Side-chain replacements in a minibinder against an ASCH domain-containing protein

The target was an ASCH domain-containing protein from Saccharibacillus.

Target sequence: MIEGPIVMSLRPGPYARMQEGAKRHEFRRRLSGELPGAFLYLAAPVSAIVAYAEFGRPLTGTPEELAALAEADEPGAYADTLRYFDGLERGFALPLSALTPIEPLPLAELQERFAYTPPRSYRRQAADSELARELAARLEAVES

Starting binder sequence: QKKWRPITLEDVDELMDFDPYEIFKPPTEEDIKYHREVVKKLLKKGVDPRDLVDAFNENKNTLSPKTAKIYQKVLYDVIAEYYGEDVLREVQ

This is the structural model for those sequences.
């Protein structure tokens, strides 16, 4: 089955830490299916799709195991990560394997050209959608 | 007999697209209105309402118990509004 691209939302702070090489995992409470990569939509004030992230195989763990993983990568991250996973028996960590900035696709253009509302967490797009083609083209333009 | 289609991962993503940073806050009236439209959209696409209920139940532990109860009620309310009480009884 050919699956379309995923758009994943996150905040500008975590994205900056990905760019710096400090944030090595993306943590999520829910993961449906496979997520080998995602276009990253940054919330306000950026309000744009700015990059494509590639992920390794998802790791699962208890809140404590995932918080320890976050702490190992970023000293001081344990408590916030533990709190993020509160109430779950198991959560997910997506190891970041590559981060490819693209020409930003701002919210106004997403709305005007594609009638698209960014995800609150993440959503798959239809592989044959105009948005999927636009995202693929932007990624292809920077990959050589 | 109604001809519904099976739920896809794309549909699950839409149904369960809750802000992971806001799961511990009660949903606002606007959040509830938004989610009602999400469910209506999925039903209009022909997604089997039994699959919608199953997908929600399989994923509701990712929400606080209070929030999960609110959105479960939204799901049932919209199914009843869209297809009627007979279908609602079938999916509960």
């Amino acid at each position: 089955m050919i699956e379309g691209p995923i758009v994943m939302s996150l905040r500008p702070g975590p994205y900056a830490r990905m760019q710096e090489g400090a944030k090595r995992h993306e943590f999520r409470r829910r993961l449906s299916g496979e997520l080998p990569g995602a276009f990253l939509y940054l919330a306000a004030p950026v309000s744009a799709i700015v990059a494509y992230a590639e992920f390794g195989r998802p790791l699962t763990g208890t809140p404590e195991e995932l918080a320890a993983l976050a702490e190992a990568d970023e000293p001081g991250a344990y408590a916030d990560t533990l709190r993020y996973f509160d109430g779950l028996e198991r959560g997910f960590a997506l190891p970041l394997s590559a981060l490819t900035p693209i020409e930003p696709l701002p919210l106004a253009e997403l709305q005007e050209r594609f009638a698209y509302t960014p995800p609150r967490s993440y959503r798959r797009q239809a592989a044959d959608s105009e948005l999927a083609r636009e995202l693929a083209a932007r990624l292809e333009a920077v990959e050589s | 007999q109604k001809k519904w289609r099976p739920i896809t991962l794309e549909d699950v993503d839409e149904l369960m697209d809750f802000d992971p940073y806001e799961i511990f806050k009660p949903p606002t009236e606007e959040d509830i209105k938004y989610h009602r439209e999400v469910v209506k959209k999925l039903l209009k696409k022909g997604v089997d309402p039994r699959d919608l209920v199953d997908a929600f139940n399989e994923n509701k532990n990712t929400l606080s118990p209070k929030t999960a109860k609110i959105y479960q009620k939204v799901l049932y309310d919209v199914i009843a509004e869209y297809y009627g009480e007979d279908v609602l009884r079938e999916v509960q």

All structures and effects on binding were computed rather than measured, and are at best plausible estimates.

1. With M16Y and D19E in the starting binder, predicted binding fell. Like the methionine in helix 1, Y16 lay against target R30 and hydrogen-bonded to it through its backbone. In the following loop, E19 rested on target R120, which D19 had only grazed. These contacts did not explain the decline.

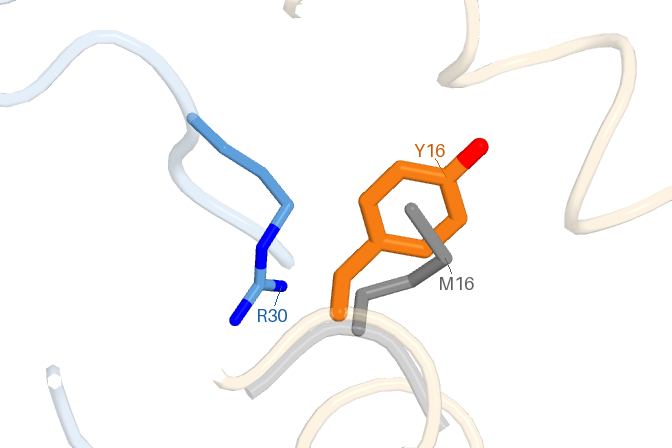
M16Y beside target R30, with the old side chain gray, the new one orange and the target residue blue. Each close-up shows one of several predicted models, with close polar atoms joined by dashes; the text goes by what most predictions agree on, which may be fewer bonds.

2. The L9E, M16E, D17M variant was predicted to bind far less avidly than the starting design, and had no reliable placement. Binder L9 had touched target S32 and R124, and binder M16 target R30. Binder D17 had formed a salt bridge with target R123 and hydrogen bonds to the backbone of R120, S121 and Y122, a network that methionine was ill suited to reproduce.

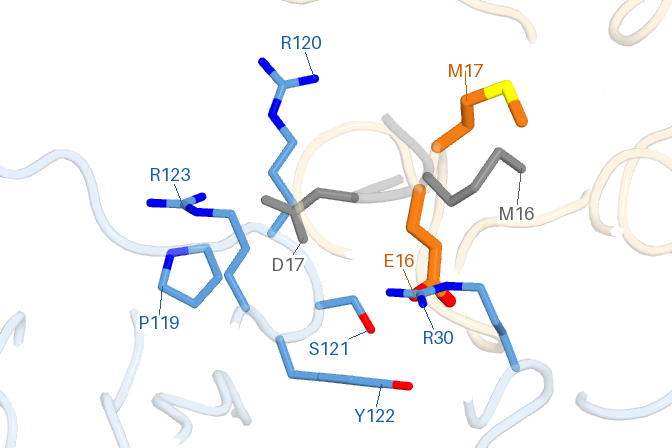
D17M and M16E, overlaid on the earlier pose, near target R30 and P119 through R123.

3. Adding D17Q and Y21Q to the binder was expected to make binding much weaker. No dependable complex emerged. Glutamine could still form hydrogen bonds at position 17, but was longer than aspartate and lacked the charge to pair with target R123. Removing the Y21 ring from target R11 may also have contributed.

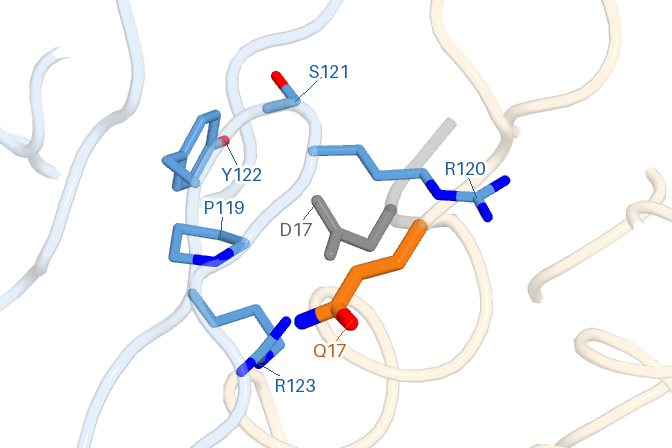
D17Q, overlaid on the earlier pose, beside target P119 through R123.

4. D17F with F18Y seemed to diminish computed affinity greatly, leaving the binding mode unresolved. Binder F18 had only brushed target R120 and S121. The likelier cause was therefore F17, a bulky ring unable to accept the hydrogen bonds that the target backbone had offered to aspartate.

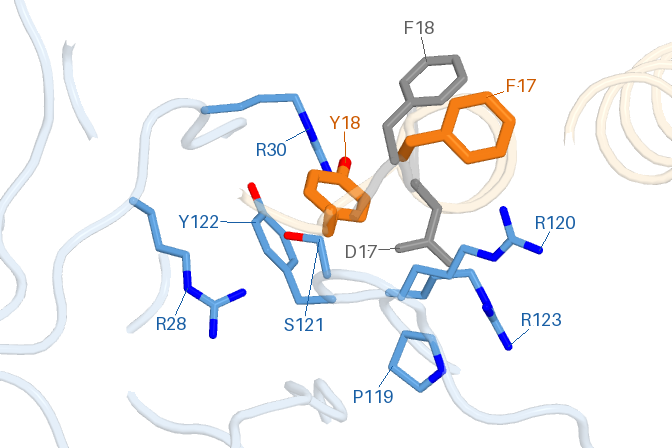
D17F and F18Y, overlaid on the earlier pose, near target R120, S121 and R123.

5. Were Y21P and I23F adopted, the target was predicted to be held about equally tightly. Binder position 21 exchanged target R11 for R29 and Y84. Binder F23 lost the isoleucine's contact with target R29, and binder P20 left target S121. Gains and losses may have balanced, and the starting design was retained.

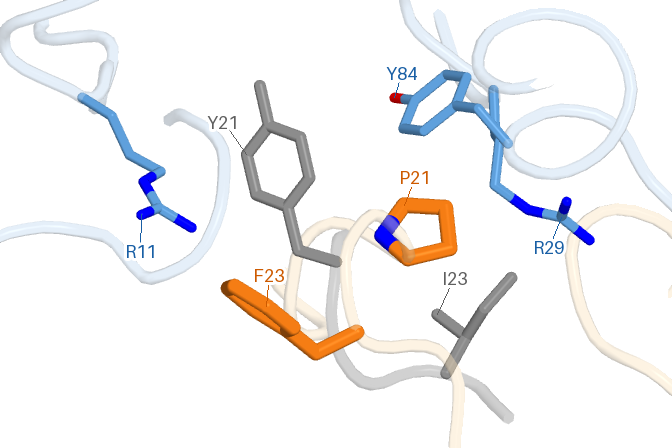
Y21P and I23F with target R11, R29 and Y84.

6. With D13Y, F18N and T62N in place, modelled binding fell sharply, and the binder's position became uncertain. Binder D13 had formed salt bridges with target R30 and R124, which neutral tyrosine could not replace. That was a plausible cause, although binder T62 had also engaged target R29 and R30, and the F18 ring was gone too.

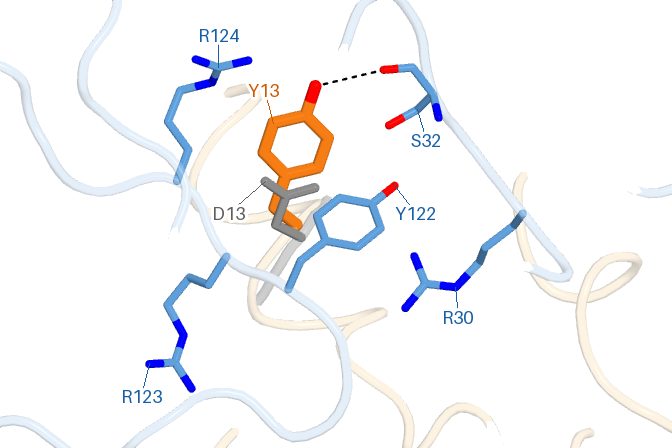
D13Y among target R30, S32 and Y122 through R124.

7. The Y21D, I23Y variant was expected to bind about as well as the starting design, and was not kept. Binder D21 turned a packing contact with target R11 into a salt bridge, while binder Y23 stayed against target R29. Binder D19 and F24 gained contacts with target R120 and R83, respectively, without evident benefit.

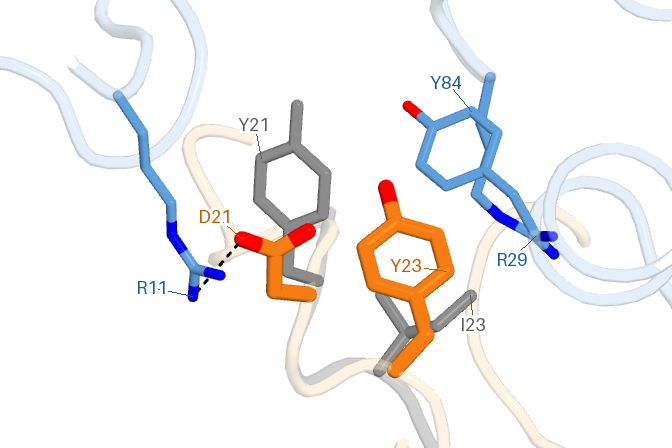
I23Y and Y21D with target R11, R29 and Y84.

8. Adding D17L, P20V and Y21E was predicted to make binding far weaker, and gave no trustworthy arrangement. Leucine resembled aspartate in shape but could supply none of its polar bonds. Valine removed a proline that had rested on target Y84 and S121 and perhaps stiffened the binder loop. Since an acid had been tolerated at position 21, Y21E was the least likely cause.

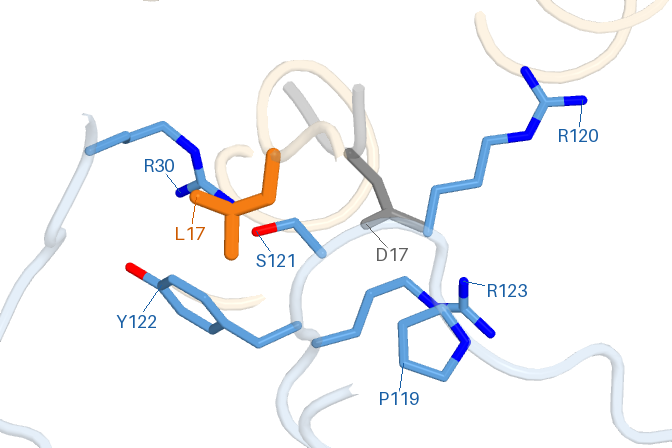
D17L, overlaid on the earlier pose, near target R30 and P119 through R123.

9. D13E, M16E and D19Q together seemed to diminish predicted affinity severely, with no settled binding mode. Binder E13 preserved the charge that had paired with target R30 and R124, so side-chain length may have mattered. The changes at binder M16 and D19, formerly beside target R30 and R120, could also have been responsible.

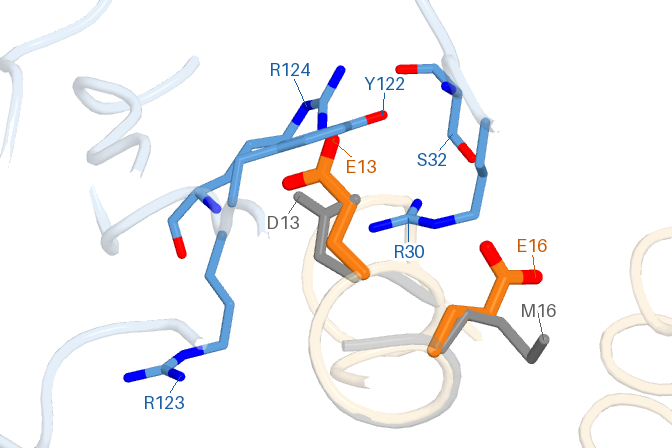
D13E and M16E, overlaid on the earlier pose, near target R30, S32 and R124.

10. Were F24H and K40L adopted, the target was expected to be held more tightly. Binder H24 lay against target D86 as phenylalanine had, and its polar ring perhaps suited the carboxylate better. L40, in helix 2, made no lasting target contact. Binder D19 gained contact with target R120, and binder Y21 with target Y84. Neither replacement was tested alone, and both were carried forward.

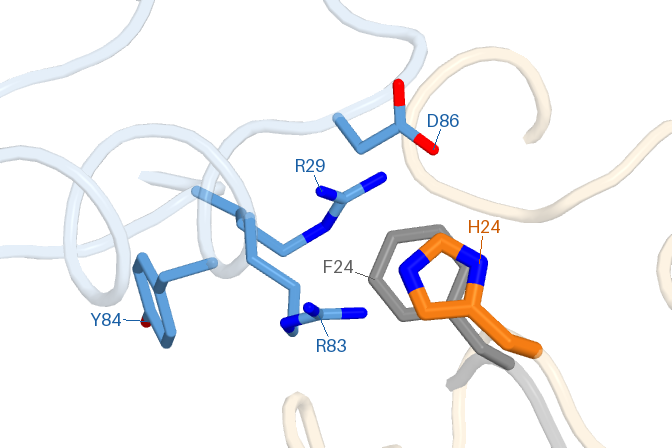
F24H with target R29, R83, Y84 and D86.

11. With D13W, E14D and T62Q in place, computed binding fell below that of the best design so far. Binder W13 touched target I6, Y122 and R124 and hydrogen-bonded to the S32 backbone, but forfeited the aspartate's salt bridges. The shorter D14 scarcely reached target R123, while binder Q62 kept the threonine's contacts. Binder D17 also lost its bond to the target Y122 backbone, suggesting that the disturbance had spread.

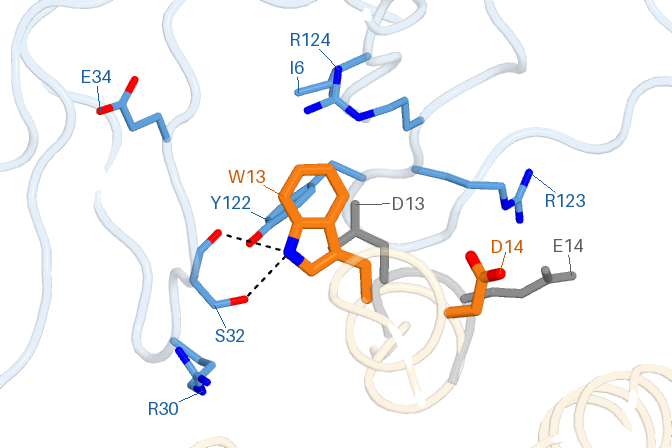
D13W and E14D near target I6, R30, S32, R123 and R124.

12. The T62A, S64L, K69A variant was predicted to bind more avidly than the best design so far. Binder A62, in helix 3, retained the backbone hydrogen bond to target R29 and the contact with R30. Binder L64 newly reached target D86, whereas A69 stayed off the interface. Binder Y21 left target Y84 to lie against L10 and P14 and bond to the R11 backbone. This reseating may have helped, and all three replacements were kept.

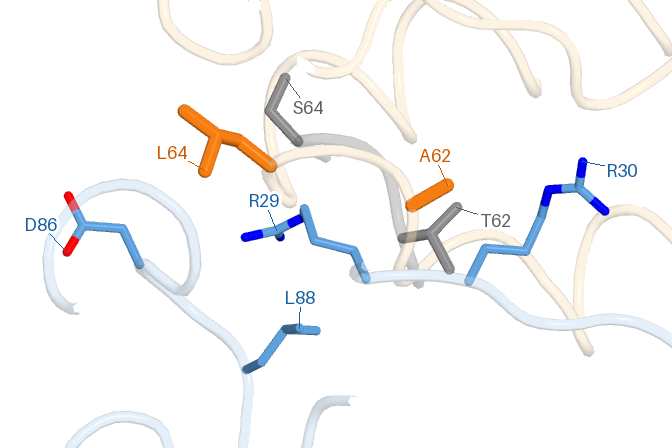
T62A and S64L with target R29, R30, D86 and L88.

13. Adding I23V, D54E and A62V was expected to make binding weaker. Binder V23 kept target R29 but lost Y84, which the isoleucine had by then reached. Binder V62 shifted its packing from target R30 to R29, and position 54 remained out of contact. Binder Y21 lost its newly acquired contacts, possibly because branching at position 62 altered the fit.

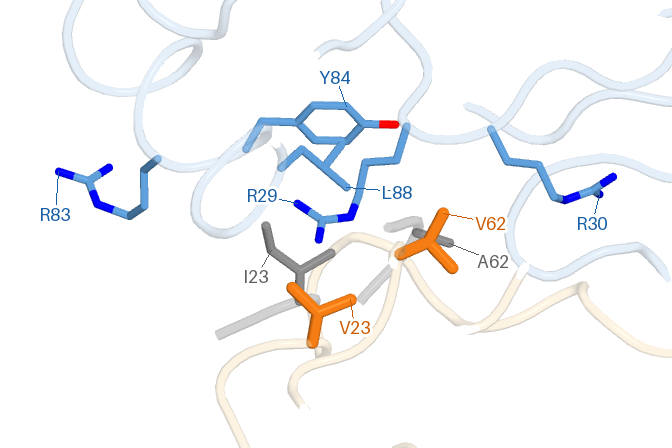
A62V and I23V near target R29, R30 and Y84.

14. I23T with A62T seemed to diminish modelled affinity greatly. Binder T23 gained a hydrogen bond to target R29 but left Y84, while the restored T62 made the same contacts as alanine. Binder Y21 again lost target L10, P14 and the R11 backbone. The new polar bond apparently could not repay these losses.

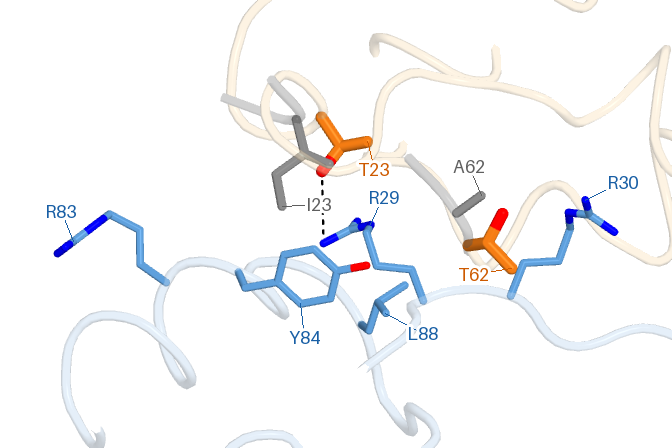
A62T and I23T near target R29, R30 and Y84.

15. Were D19H and Y21D adopted, the target was predicted to be held more weakly. Binder H19 stayed against target R120. Binder D21 formed a salt bridge with target R11 but gave up L10, P14 and the backbone bond, and binder E22 lost its own bridge to that arginine. Y21D had been tolerated in variant 7, perhaps because the tyrosine then had less to lose.

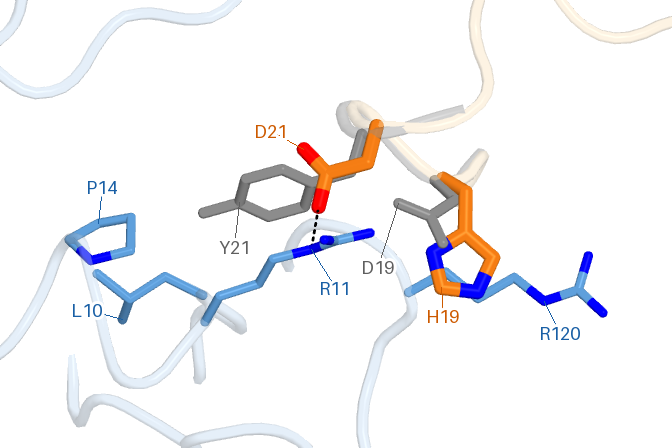
Y21D and D19H with target L10, R11, P14 and R120.

16. With D13Q and A62W in place, predicted binding fell steeply, and the binder could not be placed reliably. Glutamine removed the charge that had faced target R30 and R124, while tryptophan introduced bulk where alanine had sat against target R29 and R30. Either might have sufficed.

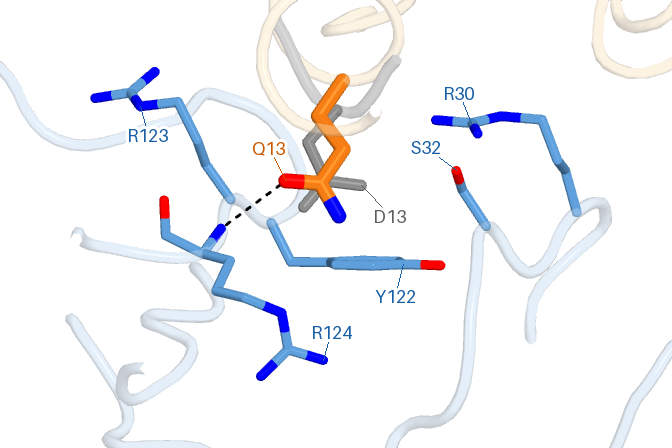
D13Q among target R30, S32 and Y122 through R124.

17. The F18R, E22I variant was expected to bind far less avidly than the best design so far, and yielded no convincing complex. Isoleucine could not maintain the salt bridge from binder E22 to target R11. Binder F18 had made only glancing contact, but arginine there may have been repelled by target R120 or unsettled the binder loop.

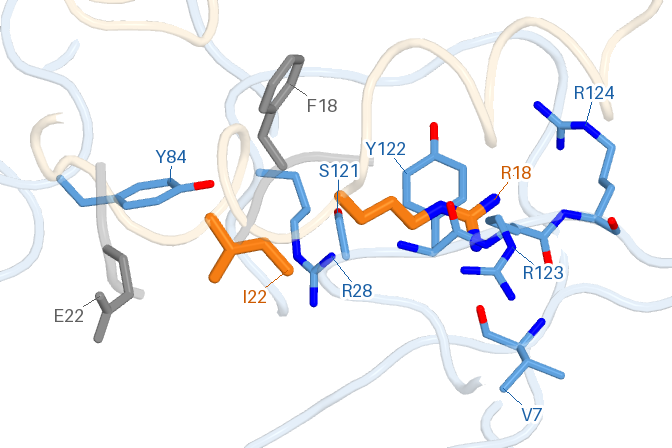
F18R and E22I, overlaid on the earlier pose, with target R28, Y84, S121 and R123.

18. Adding E14G, P20Q and L63K was predicted to make binding much weaker, and left the geometry in doubt. Binder E14 had skimmed target R123, binder P20 had rested on target Y84 and S121, and the binder L63 backbone had bonded to target R29. Introducing glycine into a helix and removing proline from a loop may both have loosened the binding surface.

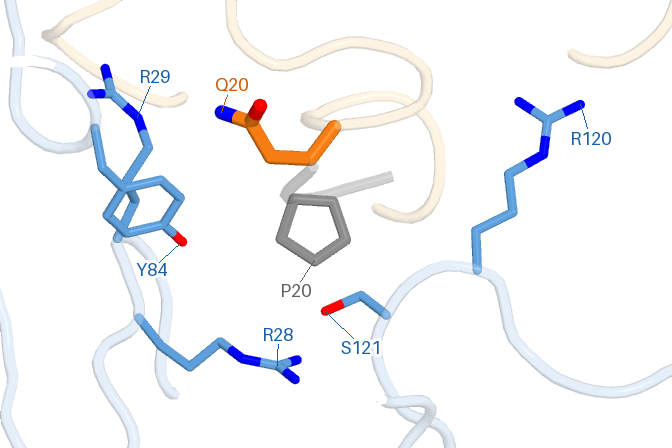
P20Q, overlaid on the earlier pose, near target R28, Y84 and S121.

19. I23V with L75F seemed to enhance computed affinity, and both were kept. Binder V23 held target R29 and Y84, while F75, in helix 4, made no persistent target contact. Binder E10 gained a salt bridge to target R124 as binder L9 withdrew from it. Binder D13 exchanged its bond to the target R124 backbone for bonds to S32 and Y122. The benefit may have been indirect, and it suggested that I23V alone did not explain variant 13.

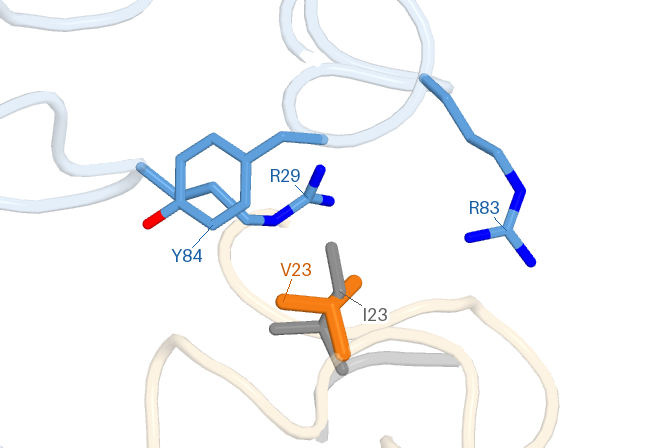
I23V with target R29, R83 and Y84.

The best design overall was variant 19, which carried I23V, F24H, K40L, T62A, S64L, K69A and L75F and was predicted to bind far better than the starting design.

Final binder sequence: QKKWRPITLEDVDELMDFDPYEVHKPPTEEDIKYHREVVLKLLKKGVDPRDLVDAFNENKNALLPKTAAIYQKVFYDVIAEYYGEDVLREVQ

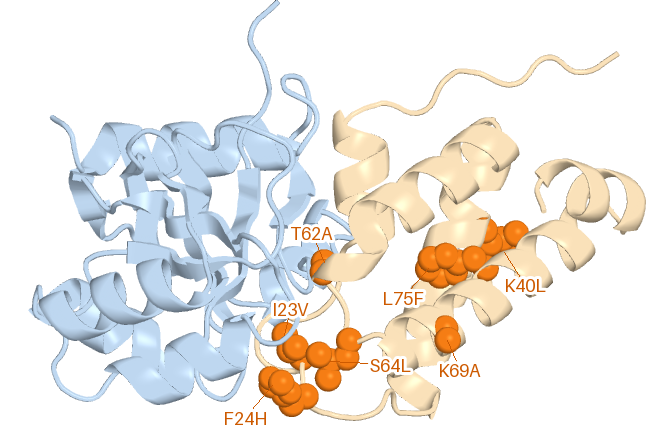
The final complex, with the target pale blue, the binder pale orange and side chains differing from the start as orange spheres.

The predictions favored precisely placed acids against this arginine-rich target. In the confidently modelled final complex, binder D13 paired with target R30, and binder D17 engaged target R123 and the neighboring backbone. Every variant that replaced either aspartate fared worse, although always alongside other changes. Further salt bridges joined binder E10 to target R124, binder D19 and E22 to target R11, and binder D31 to target R120.

Among these charges, the predictions favored a closely fitted binder loop: proline at 20 against target Y84, tyrosine at 21 against target L10, R11 and P14, a nonpolar residue at 23 against target R29 and Y84, and possibly histidine at 24 beside target R83 and D86. Binder position 62 bonded through its backbone, and a small alanine appeared to suit it. The changes to avoid were neutral or longer side chains at 13 and 17 and, less certainly, bulk at 62, polarity at 23, and loss of binder M16, F18, P20 or E22.